Sequence variants of a minibinder against a Staphylococcaceae glutaredoxin

The starting design was an 82-residue minibinder that laid two helices against a largely helical face of its target, a glutaredoxin from Staphylococcaceae. All structures and outcomes described here are predictions, with no experimental measurement of affinity behind them.

Target sequence: MLNLTYYTRDNCQLCNEGKLQIRLALSELRDNVVKLTEVNIDNDDELQEEYMVRIPVLSDGGNVIQEGILDFVTIYDYVKDNYR

Starting design: SNEEENREVKVLLIRGLRKAIADLRARRRALANGDGSEEELRAAIDFLIAKIRLNISKLREVAPPDSPEAQEVIAEGERAIQ

Here is the predicted structure of the unmutated complex.
Amino acid sequence: MLNLTYYTRDNCQLCNEGKLQIRLALSELRDNVVKLTEVNIDNDDELQEEYMVRIPVLSDGGNVIQEGILDFVTIYDYVKDNYR
Amino acid sequence: SNEEENREVKVLLIRGLRKAIADLRARRRALANGDGSEEELRAAIDFLIAKIRLNISKLREVAPPDSPEAQEVIAEGERAIQ
Repeated sequence: MLNLTYYTRDNCQLCNEGKLQIRLALSELRDNVVKLTEVNIDNDDELQEEYMVRIPVLSDGGNVIQEGILDFVTIYDYVKDNYR
Repeated sequence: SNEEENREVKVLLIRGLRKAIADLRARRRALANGDGSEEELRAAIDFLIAKIRLNISKLREVAPPDSPEAQEVIAEGERAIQ
């Protein structure tokens, strides 16, 4: 099972579109392939310092899969390549 | 709502599909003209063909059966990957 983290914030259109892209990618996968944790940066000064200008960010244990504009095919390919 | 979310997903899929078709055609033109690395262009073309196929599959799932815009871009994508 891959543990992915999605860094997001409120009032962010790219974050909303990215979430739909993630859902599209996950819809092609069996249950229990990915565990997605969403982390809102708005109430965390350290996360804002790291991610504010990059948001949204999808990562796998510190390895950035995509940031800014997400594409579900790229996400799907990453999961297929890294899930064994 | 689910209806609003499905409409947003359809828009994203159509936008993504149109961009992938344009990118594929640009890469094929570059390959034909000898512009750039042949190895990189062929890898990009293979990825774009796969991306177009997956976008078509998802668009068929989420679009109404009689959506003229979805049918148009699907046909264009199918022609582009031939």

On the binder's first helix, Val9, Leu12 and Leu13 covered a hydrophobic patch formed by target Leu20, Leu24 and Phe72, while Glu5 and Arg15 made salt bridges to target Arg23 and Glu17, respectively. On the second helix, Phe47, Lys51, Leu54, Asn55 and Lys58 lay along target Phe72 and Val73. Binder Lys51 paired with target Asp71, and binder Lys58 with target Glu28, which also lay near the like charge of binder Glu61. Each variant was compared with the parent sequence, meaning the best design up to that point, and a mutation was carried forward only if it increased predicted affinity.

1. E8I decreased predicted affinity. Binder Glu8, on the first helix, had only grazed target Leu20, and with isoleucine there the binder could not be placed reliably. So marginal a contact does not explain the loss.

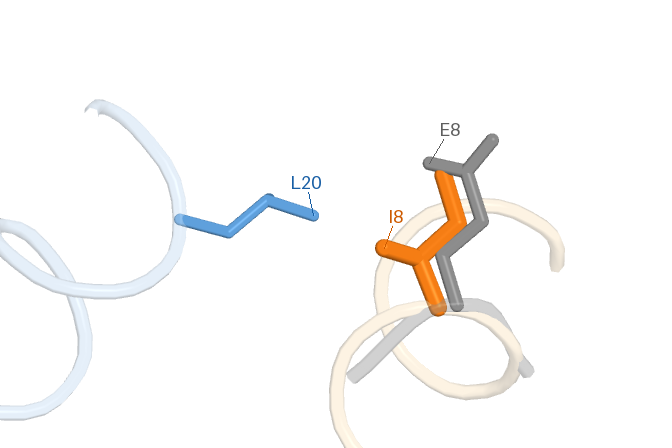
E8I laid onto the parent's pose near target Leu20, with the old side chain in gray, the new one in orange and target residues in blue. Dashes in these pictures mark polar contacts in a single prediction; only those that persist from model to model count as bonds in the text.

2. N55S left predicted affinity about the same. Binder Asn55 had rested against target Phe72, which the shorter serine scarcely reached. Packing of binder Glu5 on target Leu20 and of binder Lys58 on target Phe72 also lapsed, apparently at little cost.

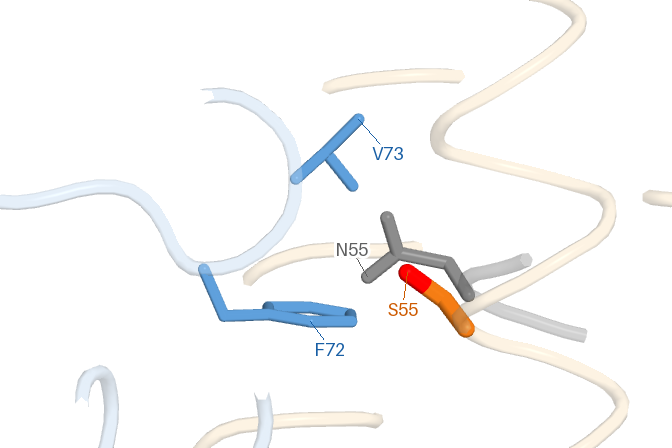
N55S beside target Phe72 and Val73.

3. With L12E, predicted affinity decreased. Binder Leu12 had lain against target Glu17 and Leu20, and the variant had no dependable binding mode. A carboxylate is probably ill suited to a site between a hydrophobic side chain and another acid.

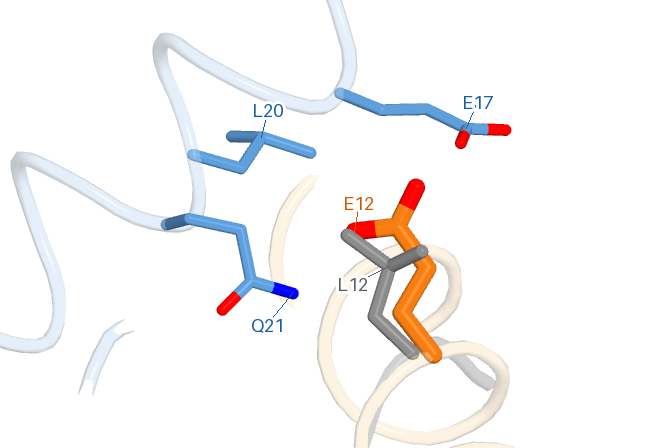
L12E laid onto the parent's pose, with target Glu17, Leu20 and Gln21.

4. S57R produced a large increase in predicted affinity. Ser57, on the binder's second helix, had made no persistent contact, whereas arginine reached target Glu28 and formed a salt bridge. The added positive charge may also have eased repulsion between that glutamate and binder Glu61. S57R became part of the parent sequence.

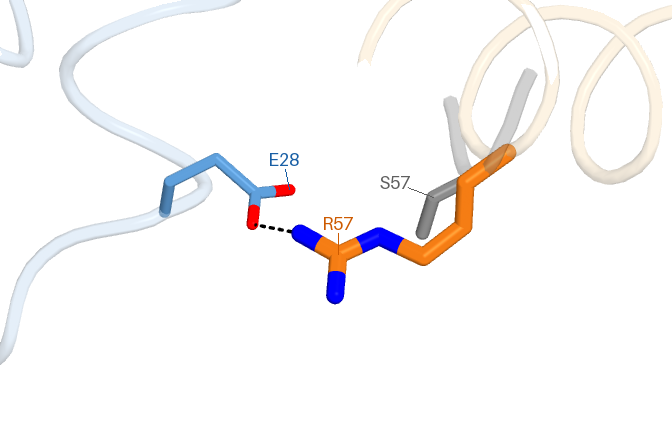
S57R beside target Glu28.

5. D46R made no appreciable difference to predicted affinity. Neither aspartate nor arginine at this second-helix position engaged the target consistently, which suggests that extra positive charge is of little use without a partner in reach.

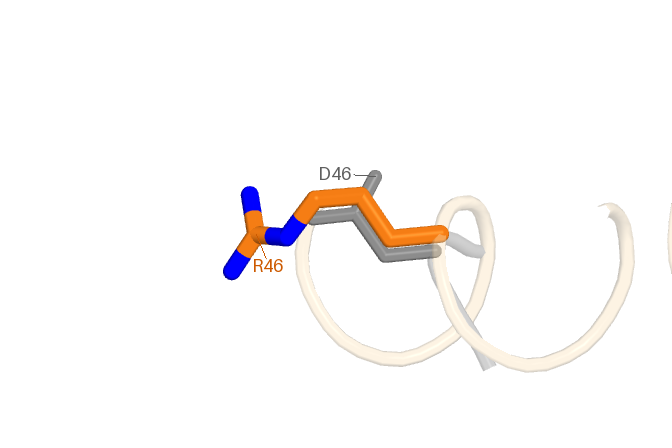
D46R, with no target residue close enough to be drawn.

6. Predicted affinity decreased sharply with F47L. The ring of binder Phe47 had sat against target Val73, and the leucine variant could not be positioned with confidence. Leucine is also hydrophobic, so the site seems to need the reach or broad face of the ring.

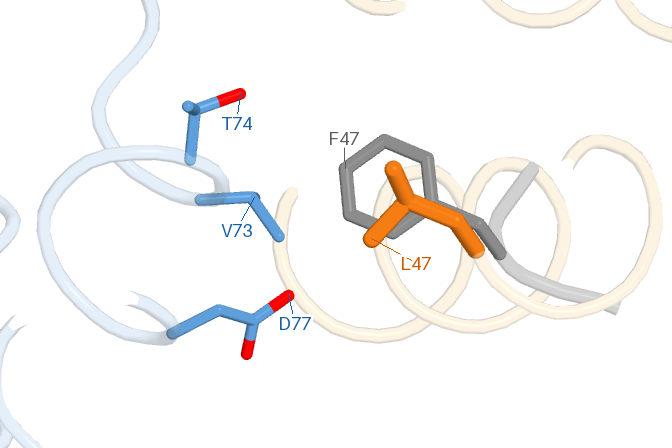
F47L with target Val73, Thr74 and Asp77.

7. K51L caused a large decrease in predicted affinity. Binder Lys51 had both packed against target Asp71 and Val73 and formed a salt bridge to the aspartate. No reliable pose emerged with leucine, plausibly because it can supply nonpolar contact but cannot pair with the acid.

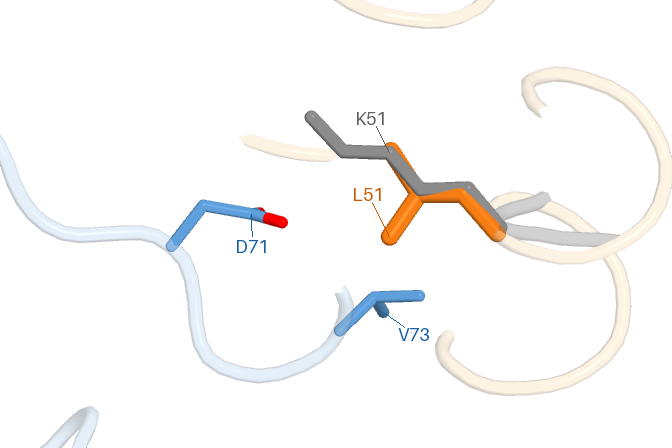
K51L laid onto the parent's pose, with target Asp71 and Val73.

8. A50F increased predicted affinity. Ala50, on the binder's second helix, had lacked any lasting contact, but phenylalanine extended to target Val73 and Tyr76. The ring probably enlarged the buried hydrophobic area by covering surface that a methyl group could not reach. A50F joined S57R in the parent sequence.

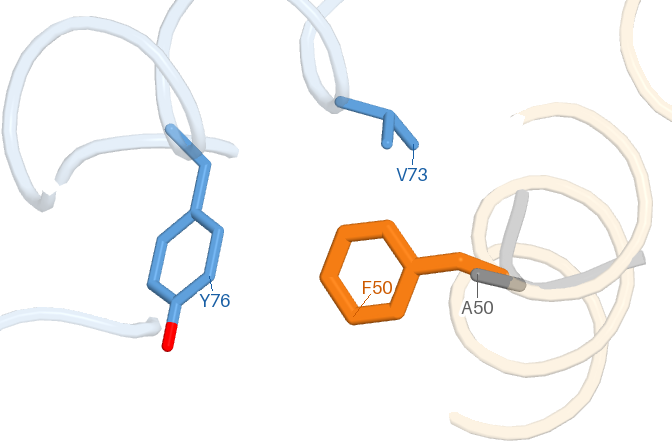
A50F with target Val73 and Tyr76.

9. For L13E, predicted affinity fell steeply. Binder Leu13 had spanned target Leu24 and Phe72, and the glutamate variant had no well-defined placement. The likely cause is the cost of stripping water from a charge to bury it between two nonpolar residues.

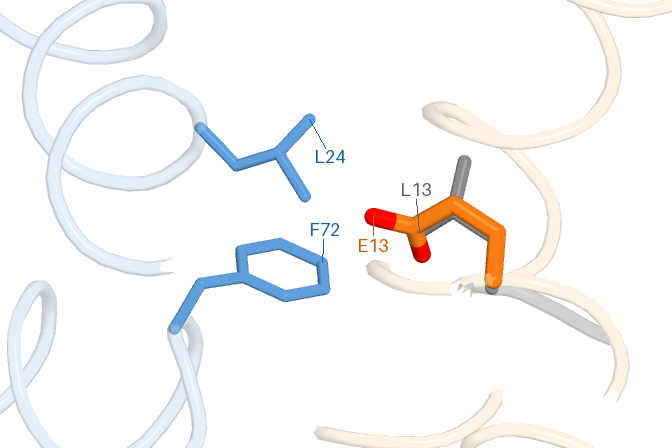
L13E laid onto the parent's pose, with target Leu24 and Phe72.

10. V9A had little effect on predicted affinity. Binder Val9 had nestled against target Leu20 and Leu24, and alanine only brushed them. Close packing at this first-helix position therefore appeared to be dispensable, although the parent sequence kept valine.

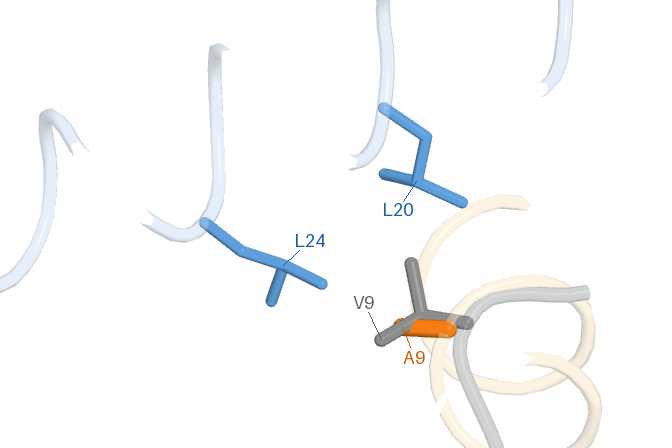
V9A with target Leu20 and Leu24.

11. K58A greatly decreased predicted affinity. Binder Lys58 had formed a hydrogen bond to target Ser27 and a salt bridge to target Glu28, while its chain lay along that glutamate and target Phe72. Alanine has neither the length nor the charge for these roles, which may be why its pose was uncertain.

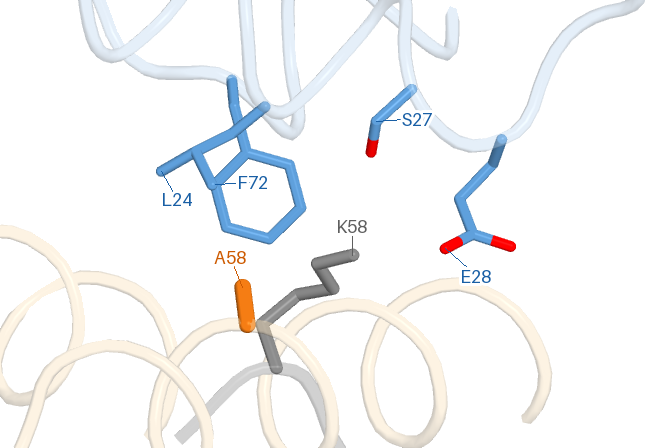
K58A with target Leu24, Ser27, Glu28 and Phe72.

12. Predicted affinity was essentially unchanged by A43E. This position on the binder's second helix made no stable contact with the target before or after the mutation, so the new charge was presumably accommodated by solvent.

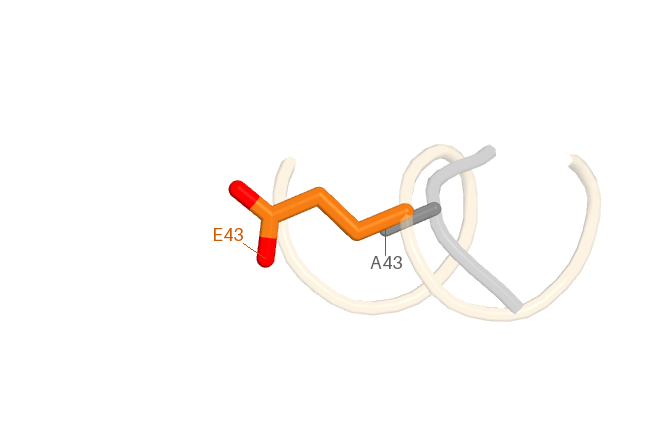
A43E, with no target residue near enough to be shown.

13. L12V led to a decrease in predicted affinity. Valine kept the contact with target Leu20 but lost that with Glu17. Binder Glu5 also ceased to pack against target Leu20, as did binder Val9 against target Leu24. Taken with L12E, this suggests that the position needs both the length and the nonpolar character of leucine.

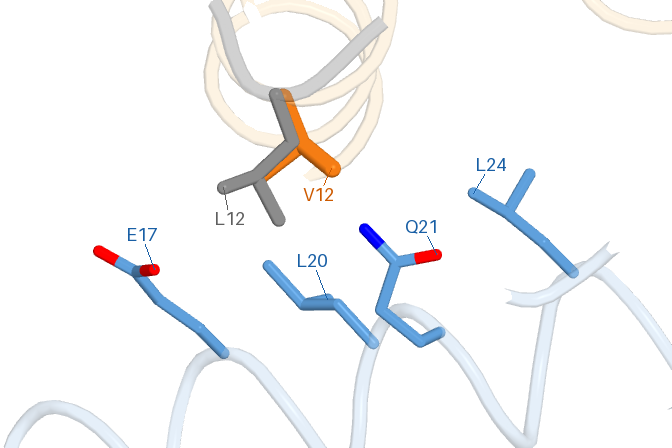
L12V with target Glu17, Leu20, Gln21 and Leu24.

14. F47L, now made in the A50F/S57R parent sequence, again decreased predicted affinity by a wide margin. Here binder Phe47 had contacted both target Val73 and Asp77, whereas leucine kept only a glancing contact with Asp77. The nearby ring of binder Phe50 apparently could not compensate.

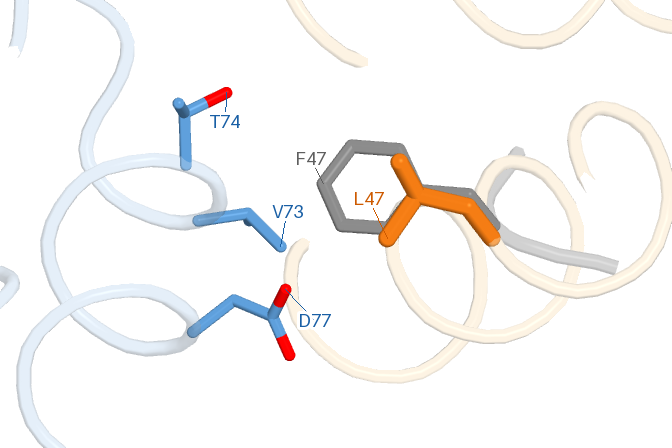
F47L in the A50F/S57R background, with target Val73, Thr74 and Asp77.

15. N55W brought a large decrease in predicted affinity. Tryptophan still met target Phe72, but packing was lost elsewhere, between binder Glu5, Phe47 and Leu54 and target Leu20, Asp77 and Glu28, respectively. Losses on both helices suggest that the bulky indole shifted the way the whole binder sat.

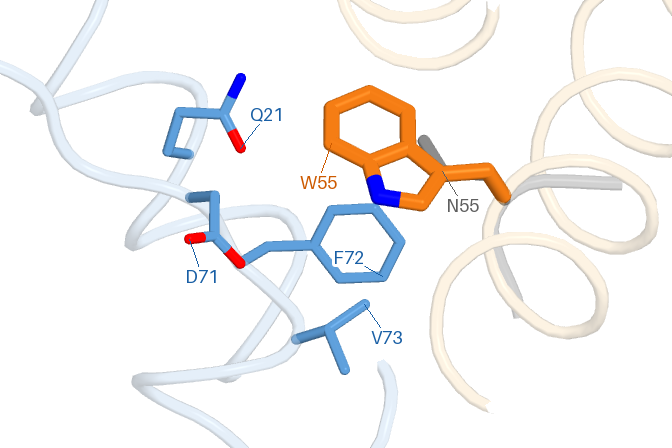
N55W with target Gln21, Asp71, Phe72 and Val73.

16. With R7E, predicted affinity stayed roughly level. Neither residue at this position on the binder's first helix held a contact with the target, consistent with its tolerance of a full charge reversal.

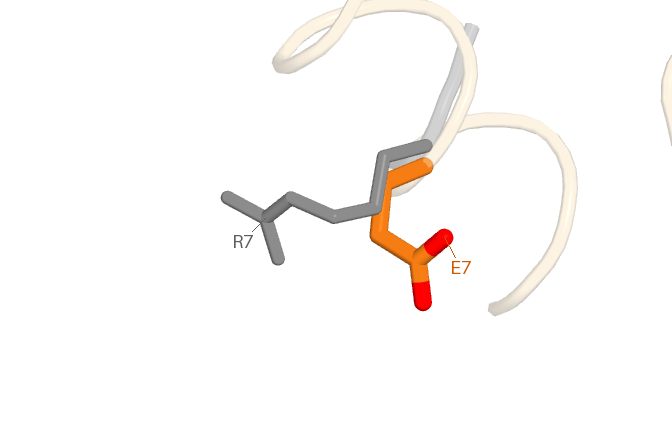
R7E, with no target residue close enough to appear.

17. N55T scarcely altered predicted affinity. Threonine leaned on target Phe72 as asparagine had. Together with the serine and tryptophan variants, this points to a site that accepts small polar side chains but has little room for bulk.

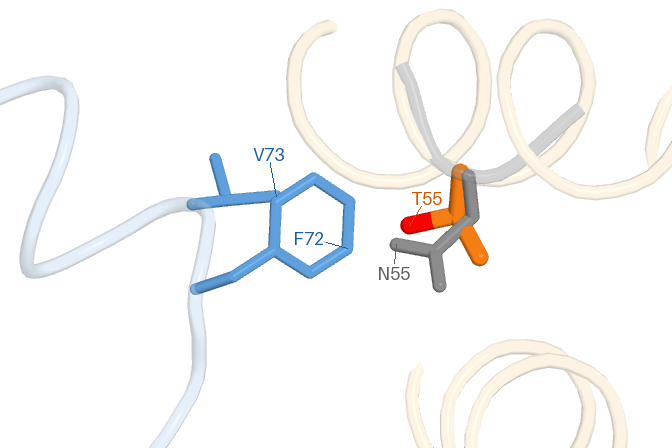
N55T beside target Phe72 and Val73.

18. K51W strongly decreased predicted affinity. The mutation removed the binder lysine that had touched target Val73 and paired with Asp71, and no trustworthy pose resulted. Since an aliphatic and an aromatic replacement both fared badly, the missing positive charge is the simplest shared explanation.

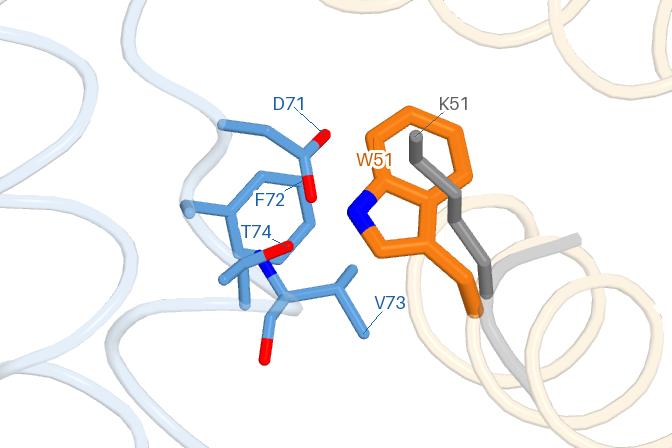
K51W laid onto the parent's pose, with target Asp71, Phe72, Val73 and Thr74.

The best design of the series was A50F/S57R. Its predicted affinity was far higher than that of the starting design, and its interface was modelled with confidence.

Final design: SNEEENREVKVLLIRGLRKAIADLRARRRALANGDGSEEELRAAIDFLIFKIRLNIRKLREVAPPDSPEAQEVIAEGERAIQ

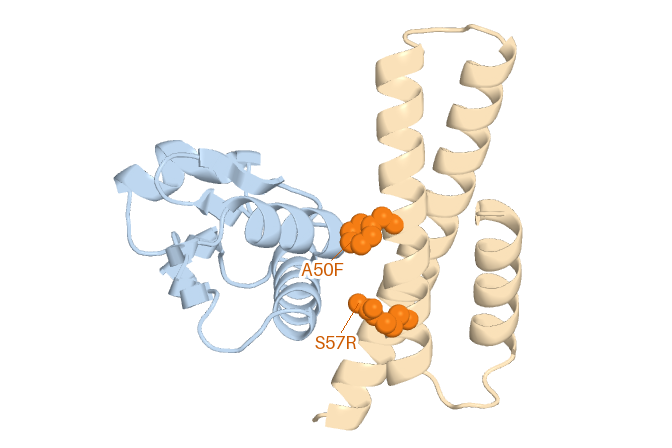
The final complex, with the target in pale blue, the binder in pale orange and the side chains introduced by A50F/S57R as orange spheres.

The predictions favor a binder that covers the target's hydrophobic surface and pairs with the acids around it. On the first helix, this means leucines at positions 12 and 13, over target Leu20, Leu24 and Phe72. On the second, it means phenylalanines at 47 and 50, over target Val73 and Tyr76, together with long basic side chains: Lys51 for target Asp71, and Arg57 and Lys58 for target Glu28. Binder Glu5, Arg15 and Leu54 also contacted the target but were never varied, so their importance remains untested.

The predictions disfavor acids at binder positions 12 and 13, smaller side chains at 12 and 47, uncharged replacements for Lys51 or Lys58, and bulk at 55, where a small polar residue sufficed. Position 9 tolerated alanine, and charge changes at 7, 43 and 46, which had no partner on the target, left predicted affinity about where it was.